Substitutions in a nanobody designed against UPF0235 protein A3K64_00845

The target was UPF0235 protein A3K64_00845, modeled with this sequence: MKINVIVIPNAKDSEVIKIDETNYKVRVDAPALDGKANKRLIEILSEYFKVQKSLISIIKGLKGKNKIIEIDM

The starting nanobody, numbered sequentially rather than by an antibody scheme, was: QVQLQESGGGLVQAGGSLRLSCAASGNISSIYQMGWYRQAPGKERELVASILGKSIKNYADSVKGRFTISRDNAKNTVYLQMNSLKPEDTAVYYCAARRSTGVPGFGTKPSDWDYWGQGTQVTVSS

Backbone model:
Amino acid sequence: MKINVIVIPNAKDSEVIKIDETNYKVRVDAPALDGKANKRLIEILSEYFKVQKSLISIIKGLKGKNKIIEIDM
Amino acid sequence: QVQLQESGGGLVQAGGSLRLSCAASGNISSIYQMGWYRQAPGKERELVASILGKSIKNYADSVKGRFTISRDNAKNTVYLQMNSLKPEDTAVYYCAARRSTGVPGFGTKPSDWDYWGQGTQVTVSS
Repeated sequence: MKINVIVIPNAKDSEVIKIDETNYKVRVDAPALDGKANKRLIEILSEYFKVQKSLISIIKGLKGKNKIIEIDM
Repeated sequence: QVQLQESGGGLVQAGGSLRLSCAASGNISSIYQMGWYRQAPGKERELVASILGKSIKNYADSVKGRFTISRDNAKNTVYLQMNSLKPEDTAVYYCAARRSTGVPGFGTKPSDWDYWGQGTQVTVSS
């Protein structure tokens, strides 16, 4: 399954906003530095989808706010 | 086989604060989401705030910035810190829990939730 995620870093709390079945906005409680936001994003999505972190990958947009995420579920 | 017990409700003047607690007991290992609903007289229950997993939070727009949900995983207790209370916050507040079975993501409708507390009255006077 592939989803589009808009990431908002440096948030006070983590929050997942489902826009539709393939589009999400995720507030990440980590800075957009040195992959910290990306690592935290994977943790958040793992909890949200109930999927192991190893089955979640950022396949596009590693350095940008707009990401394509693959979830093997 | 999950019991939810609310506490911390009461009467408070507008602008005041209350902290609600919800302790979960029983077969709690399957609990995926916990949260707070409220029901004002003549209205349907509405979601106030919830925690999904360990840390993912969601708030109703009407309470965002004023209410804070938190979870003490060691005690299996969820808290709702309610600041800057308004008369329109007057309602019975219910704790709810949802198991990790079924569809991933937030439960958003009352029918999505498996366990409910008995409710605690919050009354905000002007």

All structures and binding effects described here were computational predictions, not laboratory measurements.

The first design changed Pro104 to Tyr and Phe106 to Tyr in the binder's CDR3, and modeling suggested that it bound more loosely than the starting sequence. Neither sequence had a reliable placement on the target, so the effect of the added phenolic groups could not be traced to contacts. The starting sequence remained the parent.

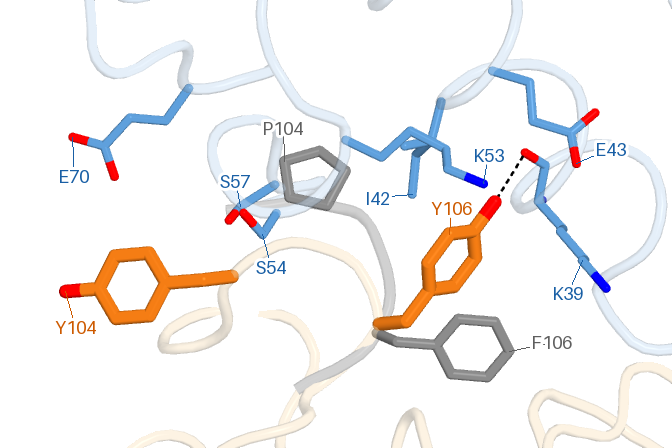
Pro104 to Tyr and Phe106 to Tyr with target residues including Lys39, Ile42 and Glu43, showing old side chains in gray, new ones in orange and target residues in blue. In every panel, a dashed line is a polar contact in that particular model; the text counts only contacts that most of the models share.

A design carrying Leu52 to Tyr in CDR2 and Gly102 to Ser in CDR3 was set against the parent sequence, and its predicted binding was inferior. Both substitutions added bulk and a hydroxyl, but the binding mode remained uncertain and offered no explanation.

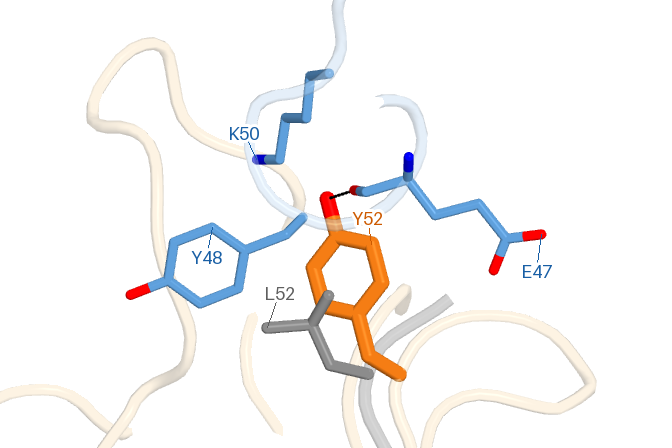
Leu52 to Tyr with target Glu47, Tyr48 and Lys50.

With Leu52 to Tyr, Gly53 to Thr and Lys57 to Asn in CDR2, the binder was predicted to bind more loosely. The loop lost a flexible glycine and a positive charge, although no dependable complex emerged to show whether either mattered. The parent sequence was kept.

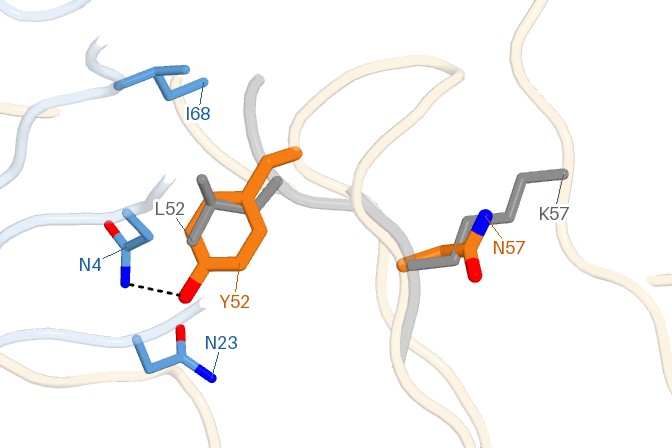
Leu52 to Tyr and Lys57 to Asn with target Asn4, Asn23 and Ile68.

The CDR3 substitutions Ser100 to Trp, Phe106 to Tyr and Gly107 to Val appeared highly beneficial to predicted binding, and this design became the parent sequence. It adopted a well-defined position on the target. Trp100 lay against target Lys50, where a broad indole ring could cover the aliphatic part of the lysine. Tyr106 only grazed target Glu15 and Val16, and Val107 made no persistent contact. Trp100 was thus the most obvious contributor, although the three effects could not be separated.

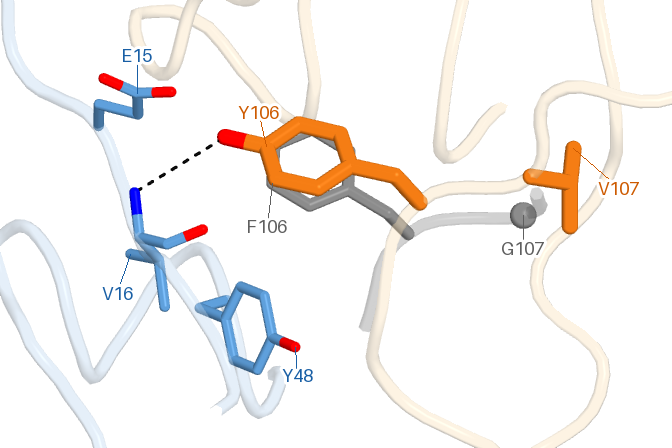
Phe106 to Tyr and Gly107 to Val with target Glu15, Val16 and Tyr48.

Lys57 to Asn in CDR2, together with Gly105 to Gln in CDR3, probably impaired binding severely in the model. In the parent sequence, Lys57 rested against target Asp13 and formed a salt bridge with it, while its backbone hydrogen-bonded to that of target Ser14. Gly105 lightly touched target Tyr48. The variant could not be placed reliably. Neutral asparagine could not have preserved the charge pair, and glutamine may have disturbed a loop shape that depended on glycine.

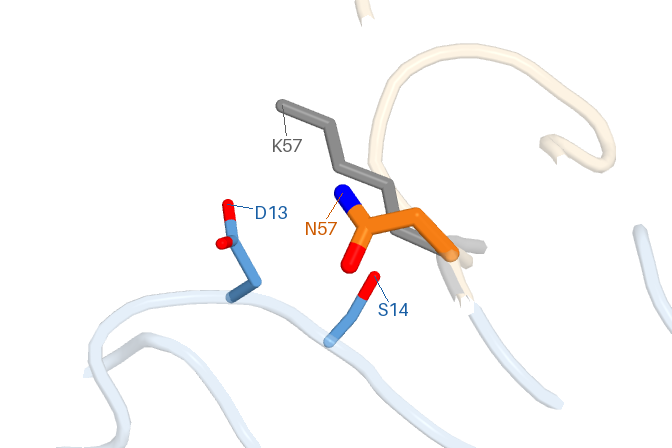
Lys57 to Asn with target Asp13 and Ser14.

Tyr32 to Gln in CDR1, Lys57 to Glu and Pro104 to Glu gave what was likely, by computation, a far poorer binder than the parent sequence. Tyr32 had lain against target Tyr48 and Lys50 and hydrogen-bonded to the Tyr48 backbone, while Pro104 had nestled against target Tyr48 and Phe49. No clear binding mode survived. Plausible causes included the loss of both rings, a carboxylate brought to an aromatic patch, and repulsion between Glu57 and target Asp13.

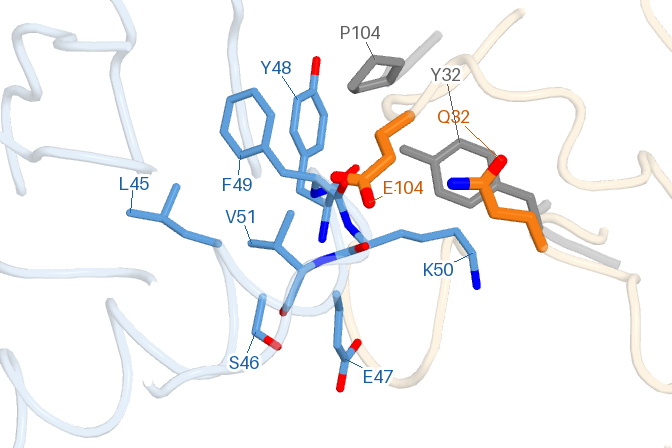
Tyr32 to Gln and Pro104 to Glu with the target segment from Leu45 to Val51.

For Lys54 to Gly in CDR2 combined with Trp100 to Ser, the modeled complex suggested much looser binding. Position 54 kept its backbone hydrogen bond to target Glu47, whereas Ser100 exchanged the indole's packing on target Lys50 for a backbone hydrogen bond. Elsewhere, binder Ser55 lost its backbone bond to target Glu47, and Pro104 no longer packed against target Tyr48. Binder Tyr32 and Gly102 gained hydrogen bonds to target Glu47 and Lys50, respectively, and binder Lys64 formed a salt bridge with target Glu15. These polar gains apparently did not make up for what was lost, and the parent sequence was retained.

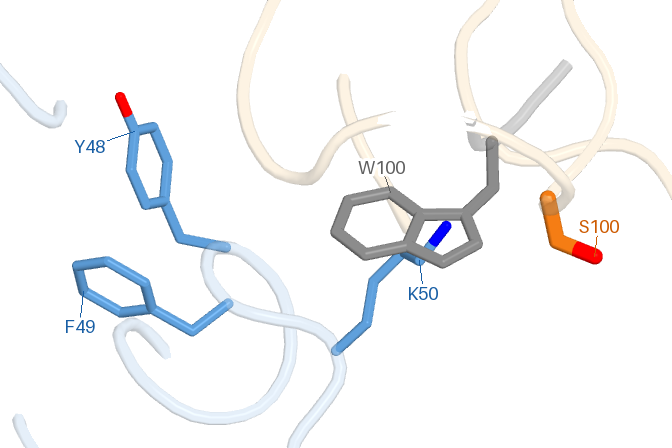
Trp100 to Ser with target Tyr48, Phe49 and Lys50.

When Lys54 to Gly was paired with Tyr106 to Phe and compared with the parent sequence, predicted binding was superior, and this design became the new parent. Gly54 preserved the backbone hydrogen bond to target Glu47, which required no side chain. Phe106, the original residue, still brushed target Val16 but no longer Glu15. These small differences did not explain the gain. Because Gly54 was tolerated here, the removal of Trp100 was the likelier cause of the preceding design's decline.

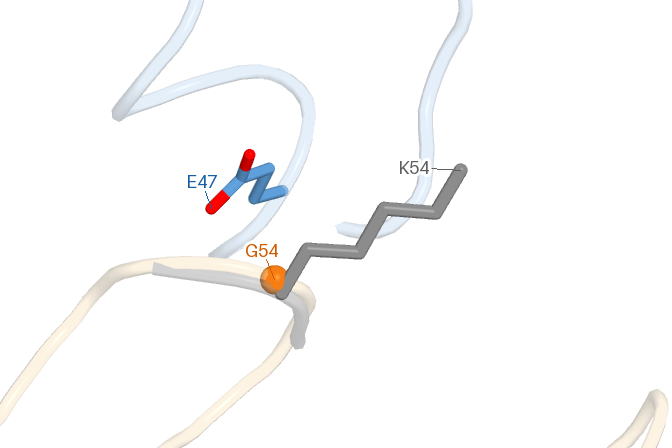
Lys54 to Gly with target Glu47.

Once Leu52 to Gln and Pro104 to Val were introduced, the binder was expected to bind far more loosely. Both original residues had packed against target Tyr48, and Pro104 also against Phe49, but the variant had no dependable placement. Glutamine put a polar amide where a hydrocarbon side chain had met the aromatic ring. Valine remained nonpolar but lacked the shape and backbone restraint of proline.

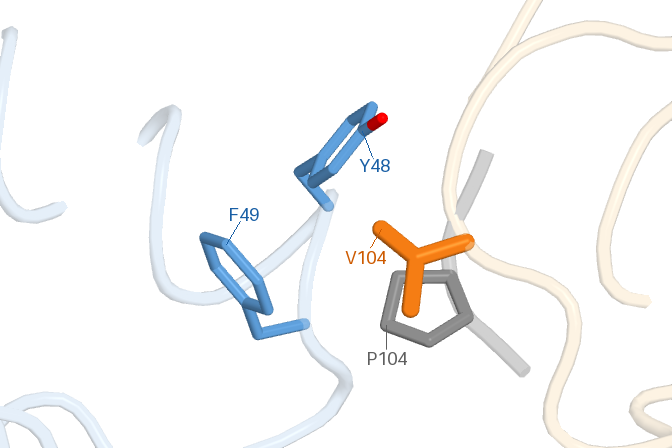
Pro104 to Val with target Tyr48 and Phe49.

Ile56 to Gln in CDR2, with Pro104 to Trp, appeared strongly detrimental to predicted binding, and the complex became poorly defined. Ile56 had been seated among target Glu15 and Val16 on a strand and Ile44, Glu47 and Tyr48 on a helix. Its branched hydrocarbon suited this partly nonpolar site, where burying an amide would probably have been costly. Tryptophan may also have been too large for the place of Pro104 beside target Tyr48 and Phe49.

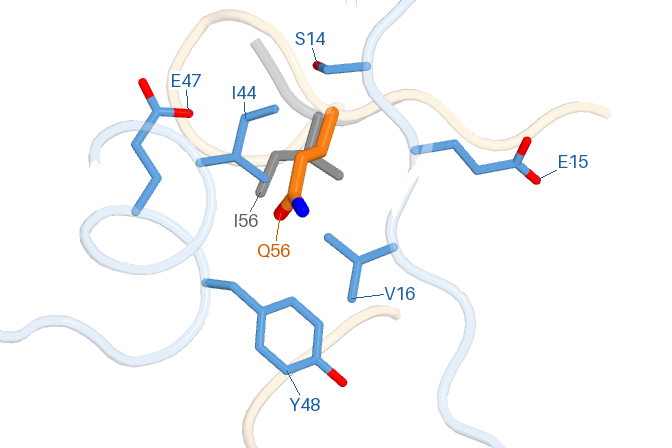
Ile56 to Gln with target Glu15, Val16, Ile44, Glu47 and Tyr48.

Leu52 to Phe, Ile56 to Ser and Gly105 to Ala probably weakened binding greatly, according to the model. All three original residues had touched target Tyr48, and the variant could not be positioned with confidence. Serine was presumably too small and polar to fill the Ile56 site between strand and helix. Any separate cost of the larger ring at 52 or the added methyl group at 105 was unresolved.

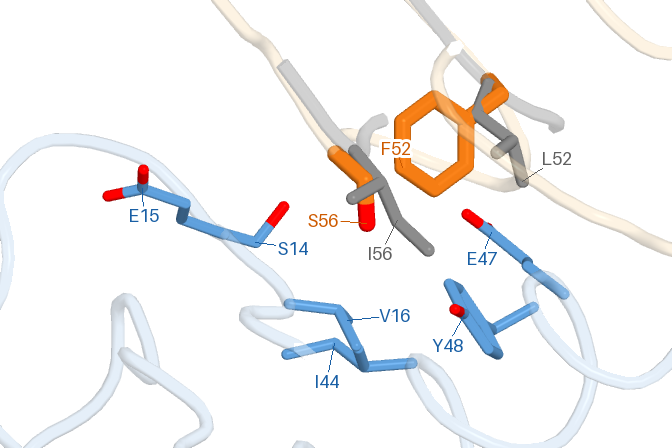
Leu52 to Phe and Ile56 to Ser with target Val16, Ile44, Glu47 and Tyr48.

Ser55 to Pro and Lys57 to Leu, both in CDR2, yielded a binder predicted to be much poorer than the parent sequence. Ser55 had hydrogen-bonded to target Ser14 and Glu47 through its backbone and to target Arg40 and Glu47 through its side chain. Proline offered neither a hydroxyl nor a backbone NH, and leucine could not form the salt bridge of Lys57 with target Asp13. Losing these polar anchors may have been why no settled binding mode remained.

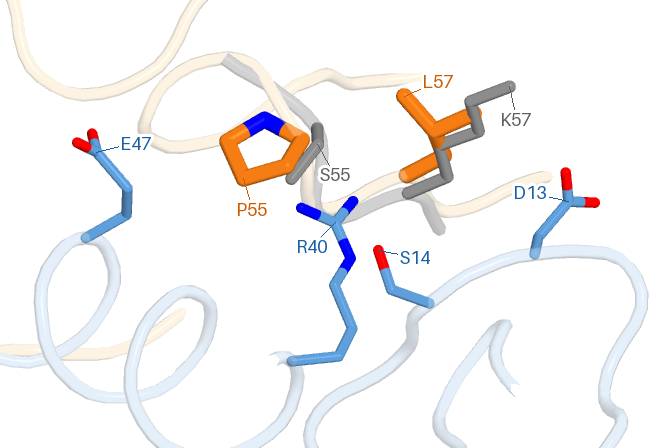
Ser55 to Pro and Lys57 to Leu with target Asp13, Ser14, Arg40 and Glu47.

Modeling of Lys57 to Tyr, Pro104 to Leu and Gly105 to Tyr suggested that binding was greatly loosened, and the position of the binder became uncertain. The charge pair with target Asp13 was again unavailable. In CDR3, larger residues replaced the compact proline and glycine that had approached target Tyr48, so the extra hydrophobic surface may have come at the expense of loop shape.

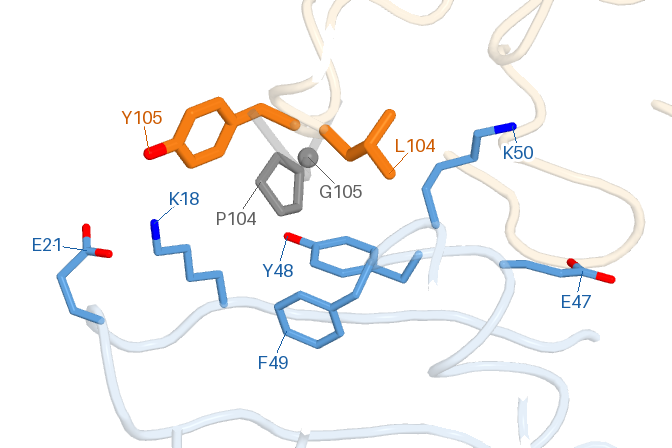
Pro104 to Leu and Gly105 to Tyr with target residues including Glu47, Tyr48, Phe49 and Lys50.

The design with Tyr32 to Gln and Gly53 to Asn was compared with the parent sequence, and its computed binding was far inferior. No reliable complex was obtained. Glutamine could still form hydrogen bonds, but it lacked the flat ring that Tyr32 had laid against target Tyr48 and Lys50. Gly53 had only skimmed target Glu47, and a side chain there might have crowded the contact or strained CDR2.

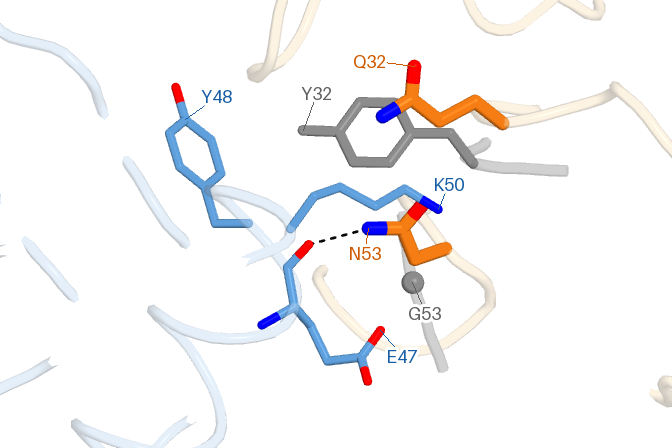
Tyr32 to Gln and Gly53 to Asn with target Glu47, Tyr48 and Lys50.

With Leu52 to Val and Gly105 to Phe in place, the binder was predicted to bind much more loosely. A defined complex persisted, but Val52 lost the leucine's packing against target Tyr48 and merely grazed Glu47, suggesting that it was too short. Phe105 gave up the glycine's light contact with target Tyr48 and found no steady partner. Binder Asn58 gained a hydrogen bond to target Glu15, while Ser55 lost its backbone bond to target Glu47.

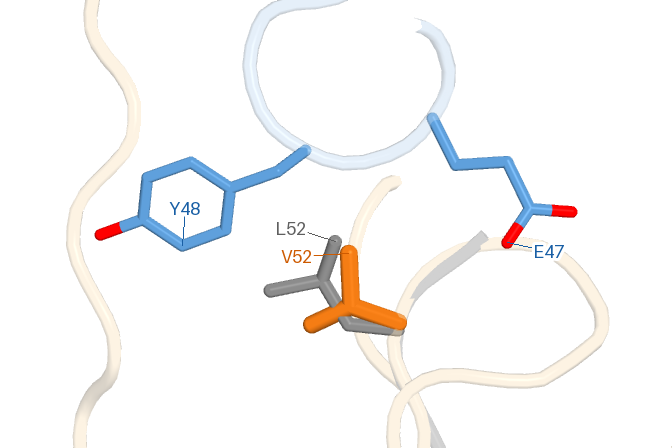
Leu52 to Val with target Glu47 and Tyr48.

Tyr32 to Asn with Gly54 to Pro appeared detrimental to predicted binding. Asn32 retained only a faint contact with target Lys50, having lost both the packing and the hydrogen bond that tyrosine made with target Tyr48. Pro54 lay against target Glu47 but no longer formed the backbone hydrogen bond, consistent with proline's lack of an amide hydrogen. Either loss could have contributed, and the parent sequence was kept.

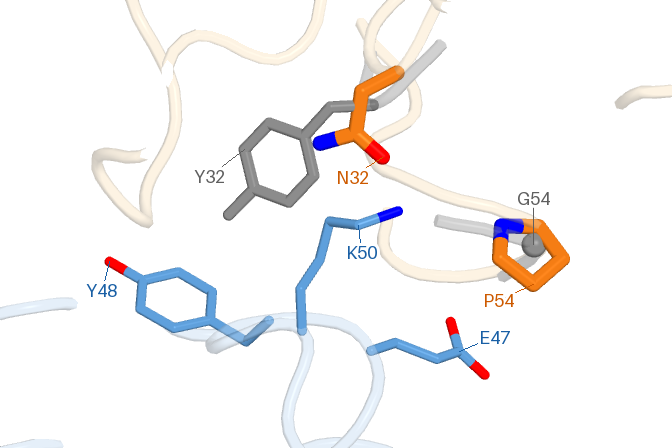
Tyr32 to Asn and Gly54 to Pro with target Glu47, Tyr48 and Lys50.

Pro104 to Trp and Phe106 to Trp probably impaired binding severely, as modeled, and left the binder without a clear placement. Pro104 had fitted against target Tyr48 and Phe49, whereas Phe106 had only brushed target Val16. As with the other replacements of Pro104, loss of its compact, rigid ring was a plausible cause, though the second indole may also have interfered.

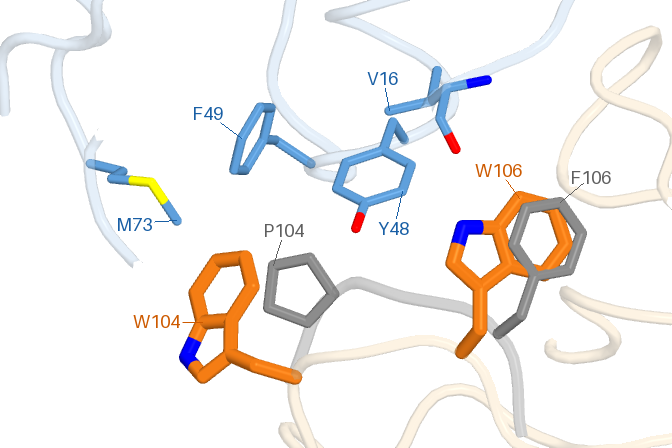
Pro104 to Trp and Phe106 to Trp with target Val16, Tyr48, Phe49 and Met73.

Met34 to Val in CDR1 and Val107 to Ser in CDR3 gave what was likely, by computation, a better binder than the parent sequence, and both were retained. Neither position made steady contact with the target before or after substitution, and binder Tyr32 actually lost its packing against target Tyr48. The contacts therefore did not account for the gain, which may have arisen indirectly through loop conformation.

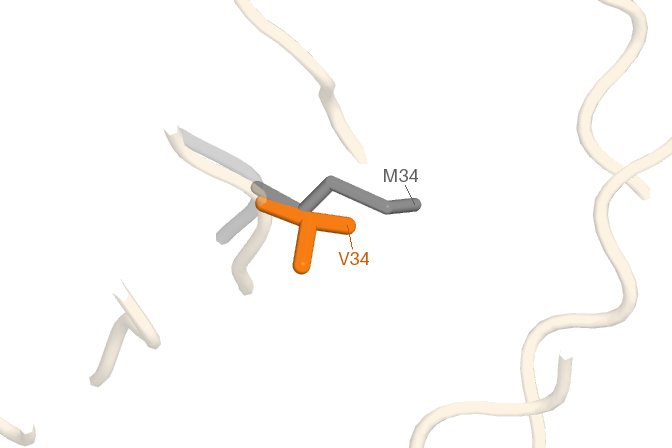
Met34 to Val, with no target residue close enough to be drawn.

This last design was the best overall, with a confidently modeled interface and far better predicted binding than the starting sequence. It differed from the start by Met34 to Val, Lys54 to Gly, Ser100 to Trp and Gly107 to Ser.

Its sequence was: QVQLQESGGGLVQAGGSLRLSCAASGNISSIYQVGWYRQAPGKERELVASILGGSIKNYADSVKGRFTISRDNAKNTVYLQMNSLKPEDTAVYYCAARRWTGVPGFSTKPSDWDYWGQGTQVTVSS

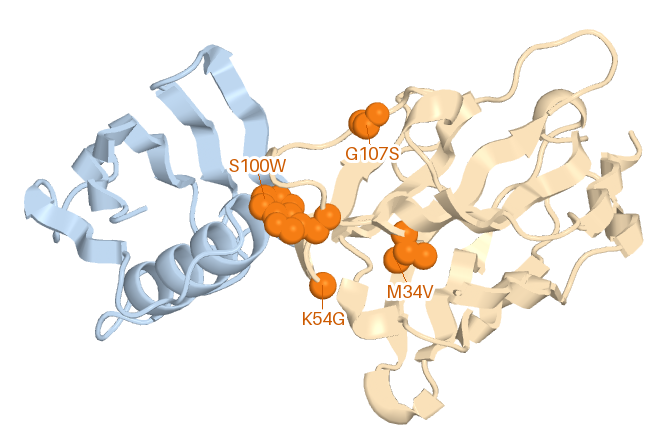
The whole final complex, with the target in pale blue, the binder in pale orange and side chains that differ from the start as orange spheres.

Taken together, the predictions favored a binder whose CDR2 bridged the target's Asp13 to Val16 segment and the helix bearing Arg40, Ile44, Glu47 and Tyr48. This called for a small hydrogen-bonding residue at 55 (Ser) facing target Ser14, Arg40 and Glu47, a branched hydrophobic residue at 56 (Ile) between strand and helix, and a positive charge at 57 (Lys) for target Asp13. Around the end of the helix, the models favored Leu52 against target Tyr48 and the compact Pro104 against target Tyr48 and Phe49. They also favored aromatic rings at binder positions 32 (Tyr) and 100 (Trp) against target Lys50, with Tyr32 hydrogen-bonding to the backbone of target Tyr48.

Because every design carried several substitutions, these preferences were inferences rather than isolated effects. The predictions argued against polar replacements at binder positions 32, 56 and 100, loss of the charge at 57, proline at 54 or 55, side chains at Gly53 or Gly105, and each replacement tried for Leu52 or Pro104. Changes at binder positions 34, 54, 106 and 107, whose side chains made little or no contact with the target, accompanied predicted gains when the main anchors were left in place.